# Editing a minibinder against a TetR/AcrR family regulator

The target was a TetR/AcrR family transcriptional regulator from Rhodobacterales.

Target sequence: MTRKRLTREDWIKAGLKALAKRGPSALAVEPLAREMETTKGSFYWHFKDLPDFQGEVAQEWKRQAAGALVETLEAEGGHSVKLREIARSGGSAKLEPAMRAWAKESGAAARAVSEIDGLRLDATYALLREMGISNRELSHALYAAAIGLEQISPNGKVDGNVMGELVDLVLALR

Starting binder: VRYTLEDLRRIRDDGFEDEDLASVLSSAETLREAGMSERSVERFASVLQPIIEDIVARYERRRRRR

Co-folded model of the target and the binder:
């Protein structure tokens, strides 16, 4: 019986999926090997150790988050539409909270989250600036609200009306 | 008139200390490290032009006082 040969990328994608579904404790060799119906030996063929793999998972999330931001900024639409979209993950609604939870216990995850926060804050500030608002603290508050709304939503789904109302209030104060 | 990321690096290298300058340059580096193409990095910088223009204006004002 010949099973499909697993690639390095297959492991990294499985890590992201496991992280989104079960949280950071899922990023362990034995549980992942079981889920992928393979062996620990297959894992160590691709990765030196668990920290090496976990670093690659964090880097892949960073790649996806950066790509999603660029895509949002390049899309057609007004600045207020883009402001509402900035904190959204390009993938699973559960992945962003899982990354932030993982950041509490992993330096690699913390660095990735901090760098993506920096990107998103710069974009938020630039969009507000285009709309006549030069208050950096307000850009932080708006971005934090987007992140927090995702956290308090039972199904991880951000209500677009809430962000829309906040953006409208900010613009009304110009 | 547009400014480039290279213009910002030159301003940094001239010793200008500015929070937004550091942030924008850090963001550009994050995009590169995440594997974004140079075209994507330049498009991101294009979106950031309002911030970049403010940085350059602050830098020009400081230079005139010397």
């Amino acid at each position: 019986m010949t099973r499909k040969r697993l690639t390095r990328e297959d492991w990294i994608k499985a890590g992201l999926k496991a992280l989104a579904k079960r949280g950071p404790s899922a990023l362990a060799v034995e549980p992942l090997a079981r889920e992928m119906e393979t062996t620990k030996g297959s894992f160590y063929w691709h990765f030196k150790d668990l920290p090496d793999f976990q670093g690659e998972v964090a880097q892949e999330w960073k790649r996806q988050a950066a790509g999603a931001l660029v895509e949002t900024l390049e899309a057609e639409g007004g600045h207020s539409v883009k402001l509402r979209e900035i904190a959204r993950s390009g993938g699973s609604a559960k992945l962003e909270p899982a990354m932030r939870a993982w950041a509490k216990e992993s330096g690699a995850a913390a660095r990735a989250v901090s760098e993506i926060d920096g990107l998103r804050l710069d974009a938020t500030y630039a969009l507000l600036r285009e709309m006549g608002i030069s208050n950096r603290e307000l850009s932080h508050a708006l971005y934090a609200a987007a992140i927090g709304l995702e956290q308090i939503s039972p199904n991880g789904k951000v209500d677009g009306n809430v962000m829309g109302e906040l953006v409208d209030l900010v613009l009304a104060l110009r | 008139v547009r400014y480039t990321l290279e213009d910002l690096r030159r301003i940094r290298d001239d010793g200008f200390e500015d929070e937004d300058l550091a942030s924008v340059l850090s963001s550009a580096e994050t995009l590169r490290e995440a594997g974004m193409s140079e075209r994507s990095v330049e498009r991101f910088a294009s979106v950031l032009q309002p911030i970049i223009e403010d940085i350059v204006a602050r830098y020009e004002r400081r230079r005139r006082r010397r």

All structures and binding effects here were predicted by computation, so experiments might show something different.

## 1. Leu48→Ala

Leu48, in the binder's third helix, rested against target Asp122 and Ala126. Leu48→Ala left the design a stronger predicted binder, and this candidate became the incumbent, the base for subsequent edits.

Ala48 only grazed target Ala126, but binder Met36 and Ser40 reached target Val70, and binder Phe44 traded target Leu73 for Asp122. The smaller side chain may have let the helix settle more comfortably.

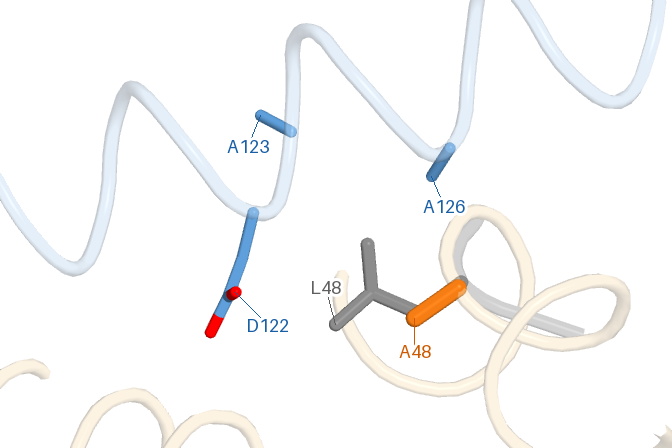
Leu48→Ala beside target Asp122, Ala123 and Ala126, with the old side chain gray, the new one orange and target residues blue. Throughout, dashed lines are the polar contacts of just the one model drawn; some don't hold up in repeat predictions, and the text doesn't count them.

## 2. Thr30→Tyr

Thr30, in the binder's second helix, touched target Glu115. Given Thr30→Tyr, the binder was expected to bind worse.

Tyr30 touched both target Glu115 and Leu119, but binder Glu33 lost its salt bridge to target Lys62, and binder Phe44 left Leu119. The bulky ring probably disturbed more than it added.

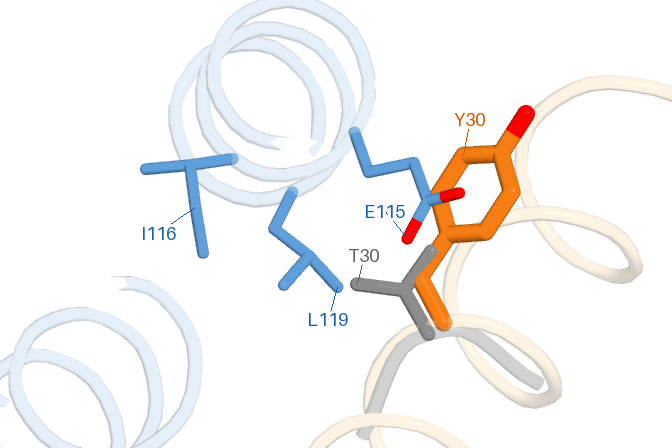
Thr30→Tyr with target Glu115, Ile116 and Leu119.

## 3. Ala34→Thr

The binder's Ala34, also in the second helix, lay against target Lys62. With Ala34→Thr in place, modelled binding weakened.

Thr34 added target Arg63 and Ala66, while binder Met36 lost Ala66 and binder Thr30 lost target Glu115. A branched side chain may have crowded this spot.

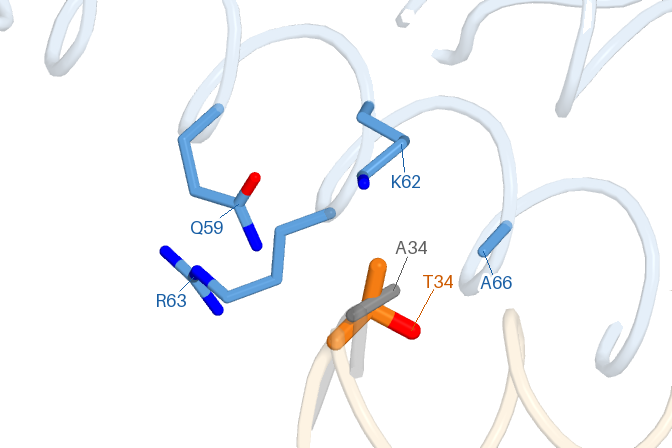
Ala34→Thr with target Lys62, Arg63 and Ala66.

## 4. Leu31→Arg

Leu31, in the binder's second helix, contacted target Leu119. Relative to the incumbent, Leu31→Arg was predicted to bind far worse.

The candidate could not be placed reliably on the target, leaving no contacts to interpret. A charge was presumably costly where two leucines had met.

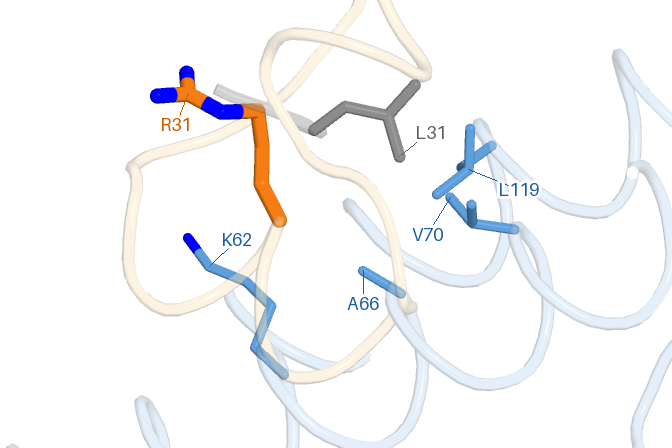
Leu31→Arg laid onto the incumbent's pose, with target Lys62, Ala66, Val70 and Leu119.

## 5. Asp20→Glu

Asp20, in the binder's second helix, formed a salt bridge with target Arg136. The Asp20→Glu candidate was computed to bind about as tightly as the incumbent, which stayed.

Glu20 only brushed target Tyr125 and Arg136, suggesting that the bridge had contributed little.

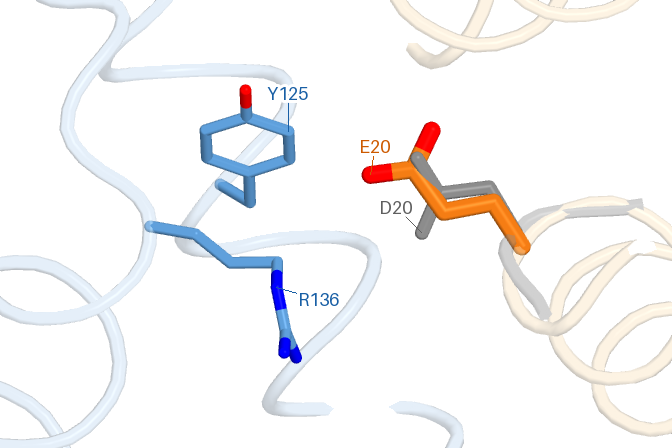
Asp20→Glu with target Tyr125 and Arg136.

## 6. Thr30→Glu

Binder Thr30 offered target Glu115 a small, neutral neighbor. Thr30→Glu left the design a much weaker predicted binder.

Glu30 put a negative charge beside that target glutamate. As with tyrosine, binder Glu33 lost its bridge to target Lys62 and binder Phe44 lost target Leu119. Repulsion likely compounded the cost of a longer side chain.

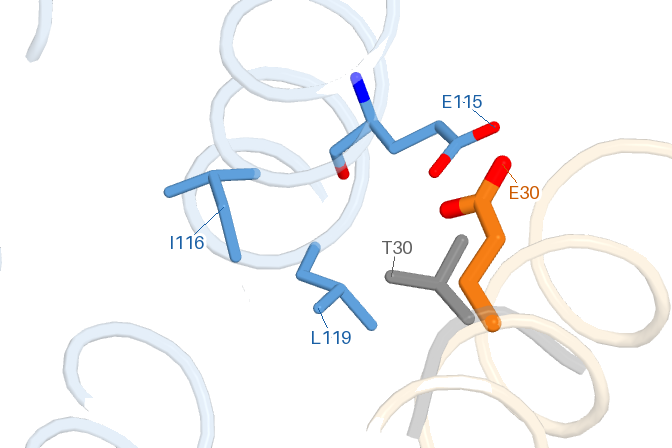
Thr30→Glu with target Glu115, Ile116 and Leu119.

## 7. Phe44→Ala

Phe44, in the binder's third helix, pressed against target Leu119 and Asp122. Given Phe44→Ala, the binder was expected to bind far worse.

Ala44 scarcely reached target Val70 and Leu73, and binder Ser27, Ala34 and Met36 each lost a contact. Removing the ring probably hollowed out the interface, which a new salt bridge from binder Arg43 to target Glu74 could not offset.

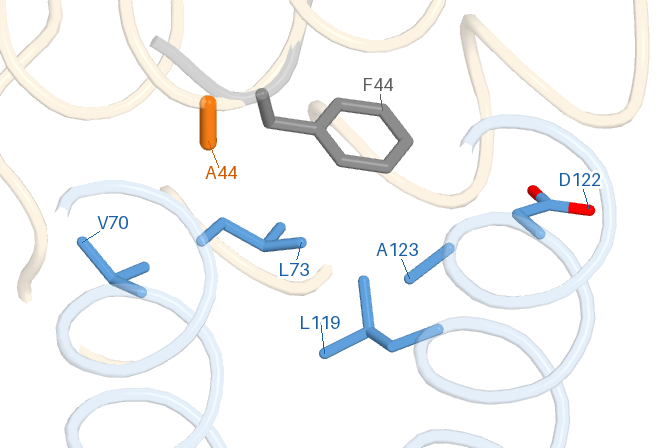
Phe44→Ala with target Val70, Leu73, Leu119 and Asp122.

## 8. Asp20→Tyr

Binder Asp20 was still paired with target Arg136. With Asp20→Tyr in place, predicted binding was about the same, and the edit was not kept.

Tyr20 lay against target Tyr125 and Arg136. Either this packing replaced the salt bridge or the position mattered little.

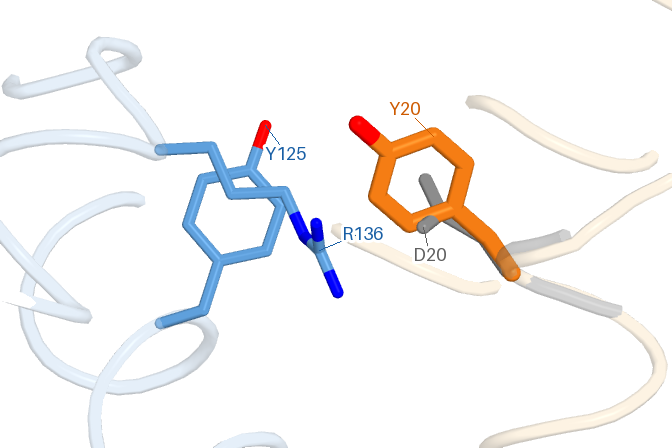
Asp20→Tyr with target Tyr125 and Arg136.

## 9. Leu31→Val

Binder Leu31 made a hydrophobic contact with target Leu119. Relative to the incumbent, Leu31→Val was predicted to bind worse.

Val31 kept that contact and added target Val70, but binder Glu33 lost its backbone hydrogen bond with target Gln59, and binder Met36 left target Ala66. Leucine's length and shape apparently mattered along with its hydrophobicity.

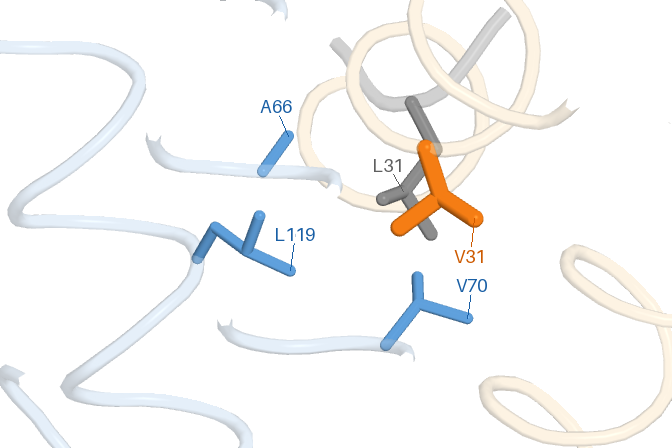
Leu31→Val with target Ala66, Val70 and Leu119.

## 10. Ala48→Ile

Binder Ala48 had only a faint contact with target Ala126. The Ala48→Ile candidate was computed to bind less tightly than the incumbent.

Ile48 met that alanine more fully, but binder Met36 and Ser40 lost target Val70, and binder Phe44 returned from target Asp122 to Leu73. This reversed the gains of Leu48→Ala, supporting the idea that bulk here hindered packing elsewhere.

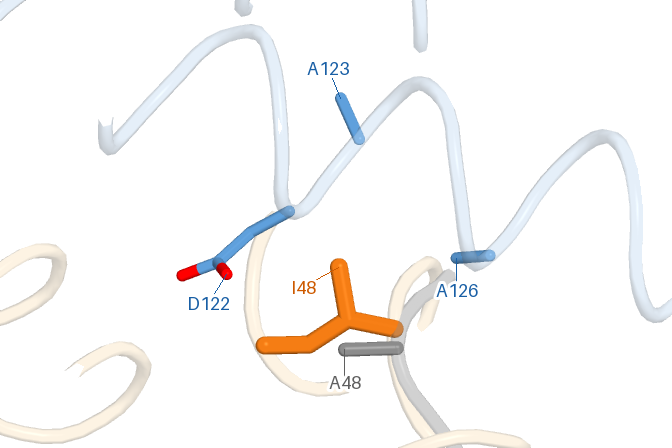
Ala48→Ile with target Asp122, Ala123 and Ala126.

## 11. Phe44→Thr

Binder Phe44 spanned target Leu119 and Asp122. Phe44→Thr left the design a far weaker binder in the prediction.

Like alanine, threonine merely skimmed target Val70 and Leu73, and the same neighboring contacts vanished. Neither small residue seemed able to fill the ring's space.

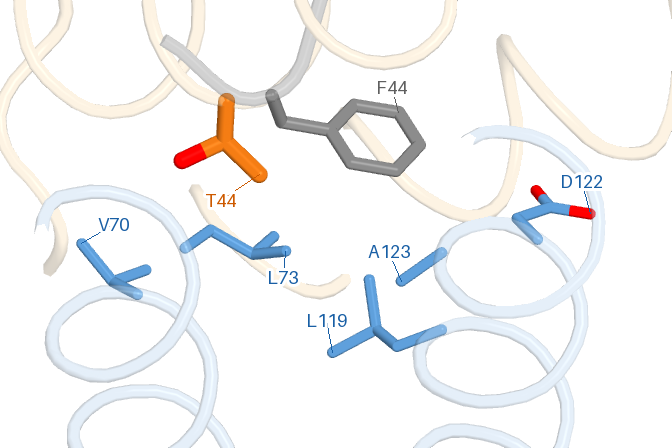
Phe44→Thr with target Val70, Leu73, Leu119 and Asp122.

## 12. Val24→Phe

Val24, in the binder's second helix, hardly reached target Asp122. Given Val24→Phe, the binder was expected to bind better, and the edit joined Leu48→Ala in the new incumbent.

Phe24 lay across target Asp122, Tyr125 and Ala126, and binder Asp20 gained a hydrogen bond to that tyrosine, although binder Phe44 lost target Asp122. The ring probably filled space that valine had left empty.

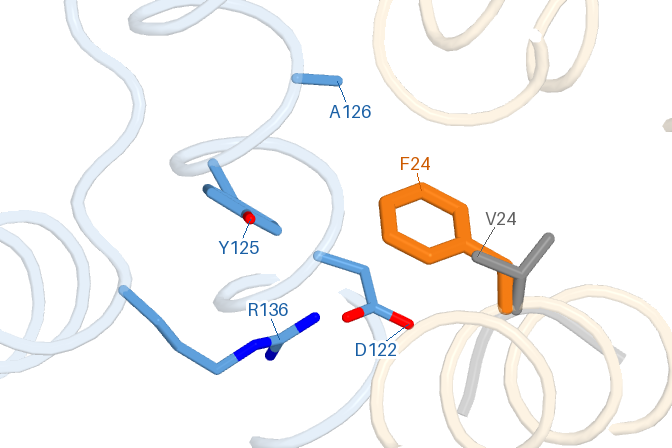
Val24→Phe with target Asp122, Tyr125, Ala126 and Arg136.

## 13. Glu42→Arg

Glu42, in the binder's third helix, had no lasting contact with the target. With Glu42→Arg in place, modelled binding was essentially unchanged, so the incumbent stayed.

Arg42 found no steady partner either, which likely explained why the charge reversal was tolerated. Binder Arg43 lost its salt bridge to target Glu74 without evident cost.

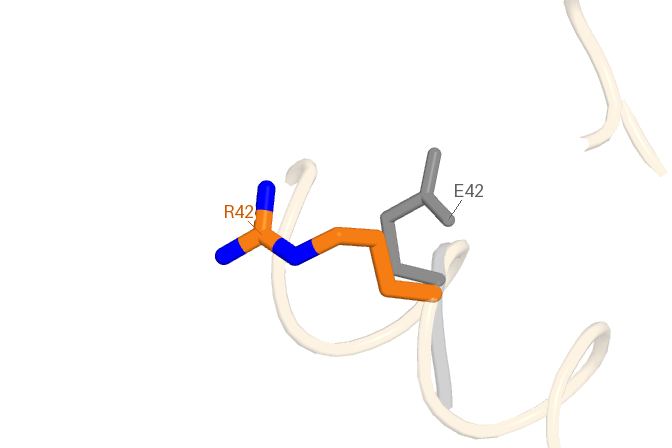
Glu42→Arg, with no target residue near enough to draw.

## 14. Val47→Asp

Val47, in the binder's third helix, nestled against target Leu73 and Leu127. Relative to the incumbent, Val47→Asp was predicted to bind far worse.

The binder shifted, placing Asp47 against target Ala126 and the like-charged Glu130, with a backbone hydrogen bond to target Arg129. Binder Asp20 lost its links to target Tyr125 and Arg136. The leucine patch probably could not accommodate a carboxylate.

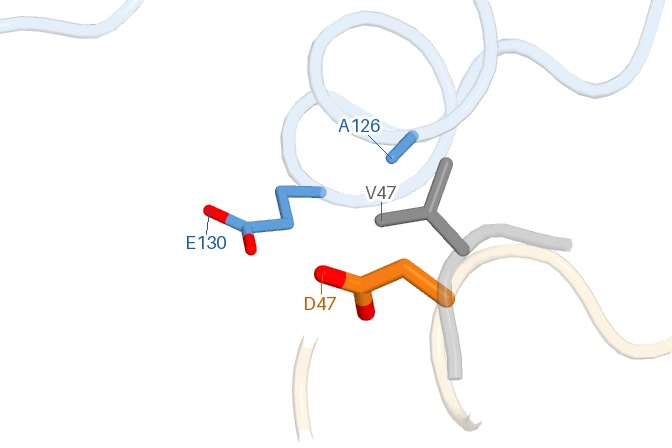
Val47→Asp with target Ala126 and Glu130, the incumbent laid onto the candidate's pose.

## 15. Arg43→Lys

Arg43, in the binder's third helix, leaned on target Glu74 and formed a salt bridge with it. The Arg43→Lys candidate was computed to bind about as tightly as the incumbent and was not retained.

Lys43 touched target Leu73 and Glu74 without the bridge, again suggesting that this pairing was dispensable.

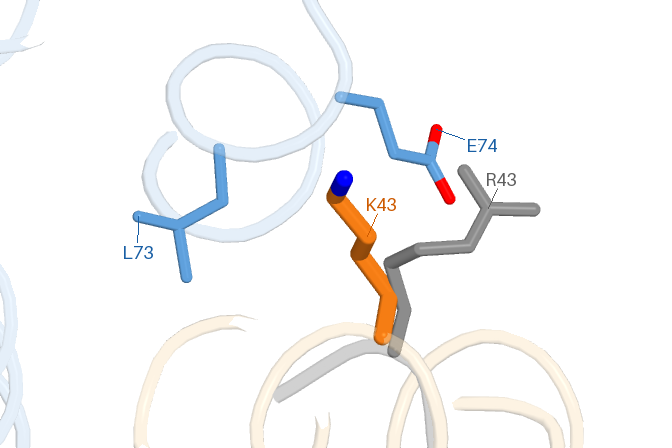
Arg43→Lys with target Leu73 and Glu74.

## 16. Ala48→Asp

Binder Ala48 still sat just within reach of target Ala126. Ala48→Asp left the design a much weaker predicted binder.

The binder docked differently, with Asp48 only glancing target Arg136. The earlier arrangement would probably have buried the new charge near target Asp122.

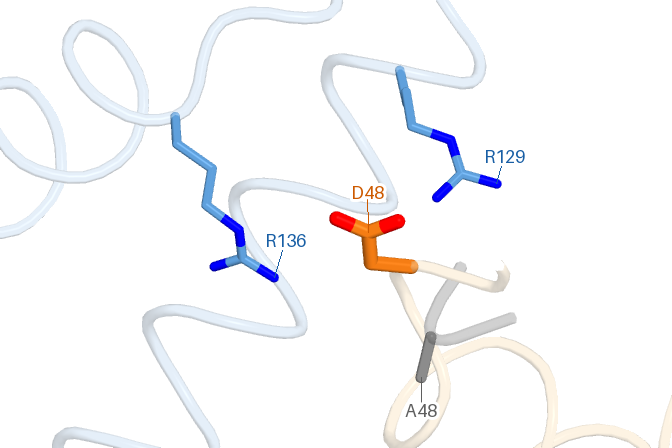
Ala48→Asp with target Arg129 and Arg136, the incumbent laid onto the candidate's pose.

## 17. Glu33→Gln

Glu33, in the binder's second helix, made a backbone hydrogen bond with target Gln59 and a salt bridge with target Lys62, while lying near the like-charged target Glu115. Given Glu33→Gln, the binder was expected to bind about the same, and the incumbent stayed.

Gln33 kept only the hydrogen bond. Losing an attraction and a repulsion together may have cancelled out.

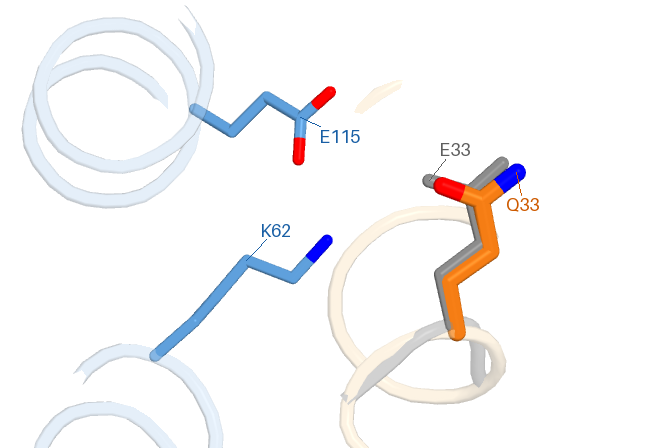
Glu33→Gln with target Lys62 and Glu115.

## What this target wanted from a binder

The best design was Leu48→Ala + Val24→Phe, predicted to bind better than the start, with a confidently modelled interface.

Final binder: VRYTLEDLRRIRDDGFEDEDLASFLSSAETLREAGMSERSVERFASVAQPIIEDIVARYERRRRRR

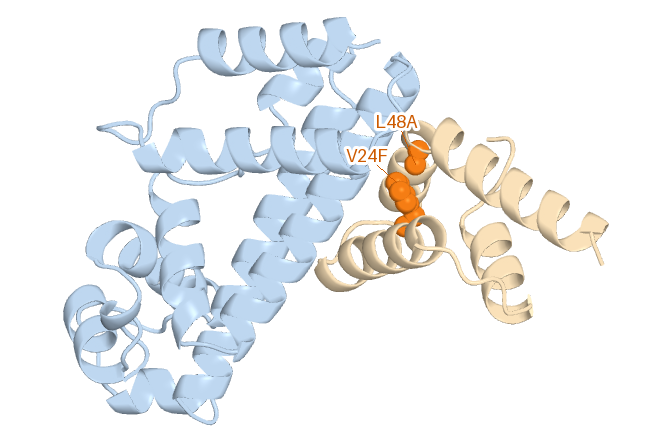
The final complex, with the target pale blue, the binder pale orange and binder Phe24 and Ala48 as orange spheres.

The predictions favored a well-fitted hydrophobic face on the binder's second and third helices: Phe24 against target Tyr125 and Ala126, Leu31 and Phe44 against target Leu119, and Val47 against target Leu73 and Leu127. Binder positions 30, 34 and 48 did best with small, neutral residues, namely threonine at the first and alanine at the other two.

The binder's charged positions 20, 33, 42 and 43 tolerated the edits tried, even when salt bridges disappeared. Binder Ser23 and Ser27 hydrogen-bonded to target Asp122, and binder Pro50, Ile51 and Asp54 met target Arg129, but their importance went untested.

The predictions most strongly disfavored shrinking binder Phe44, putting arginine at binder position 31, or placing an acid at 30, 47 or 48. Extra bulk helped at position 24, where there was apparently room; at 30, 34 and 48, it added local contacts while neighbors lost theirs, and predicted binding fell.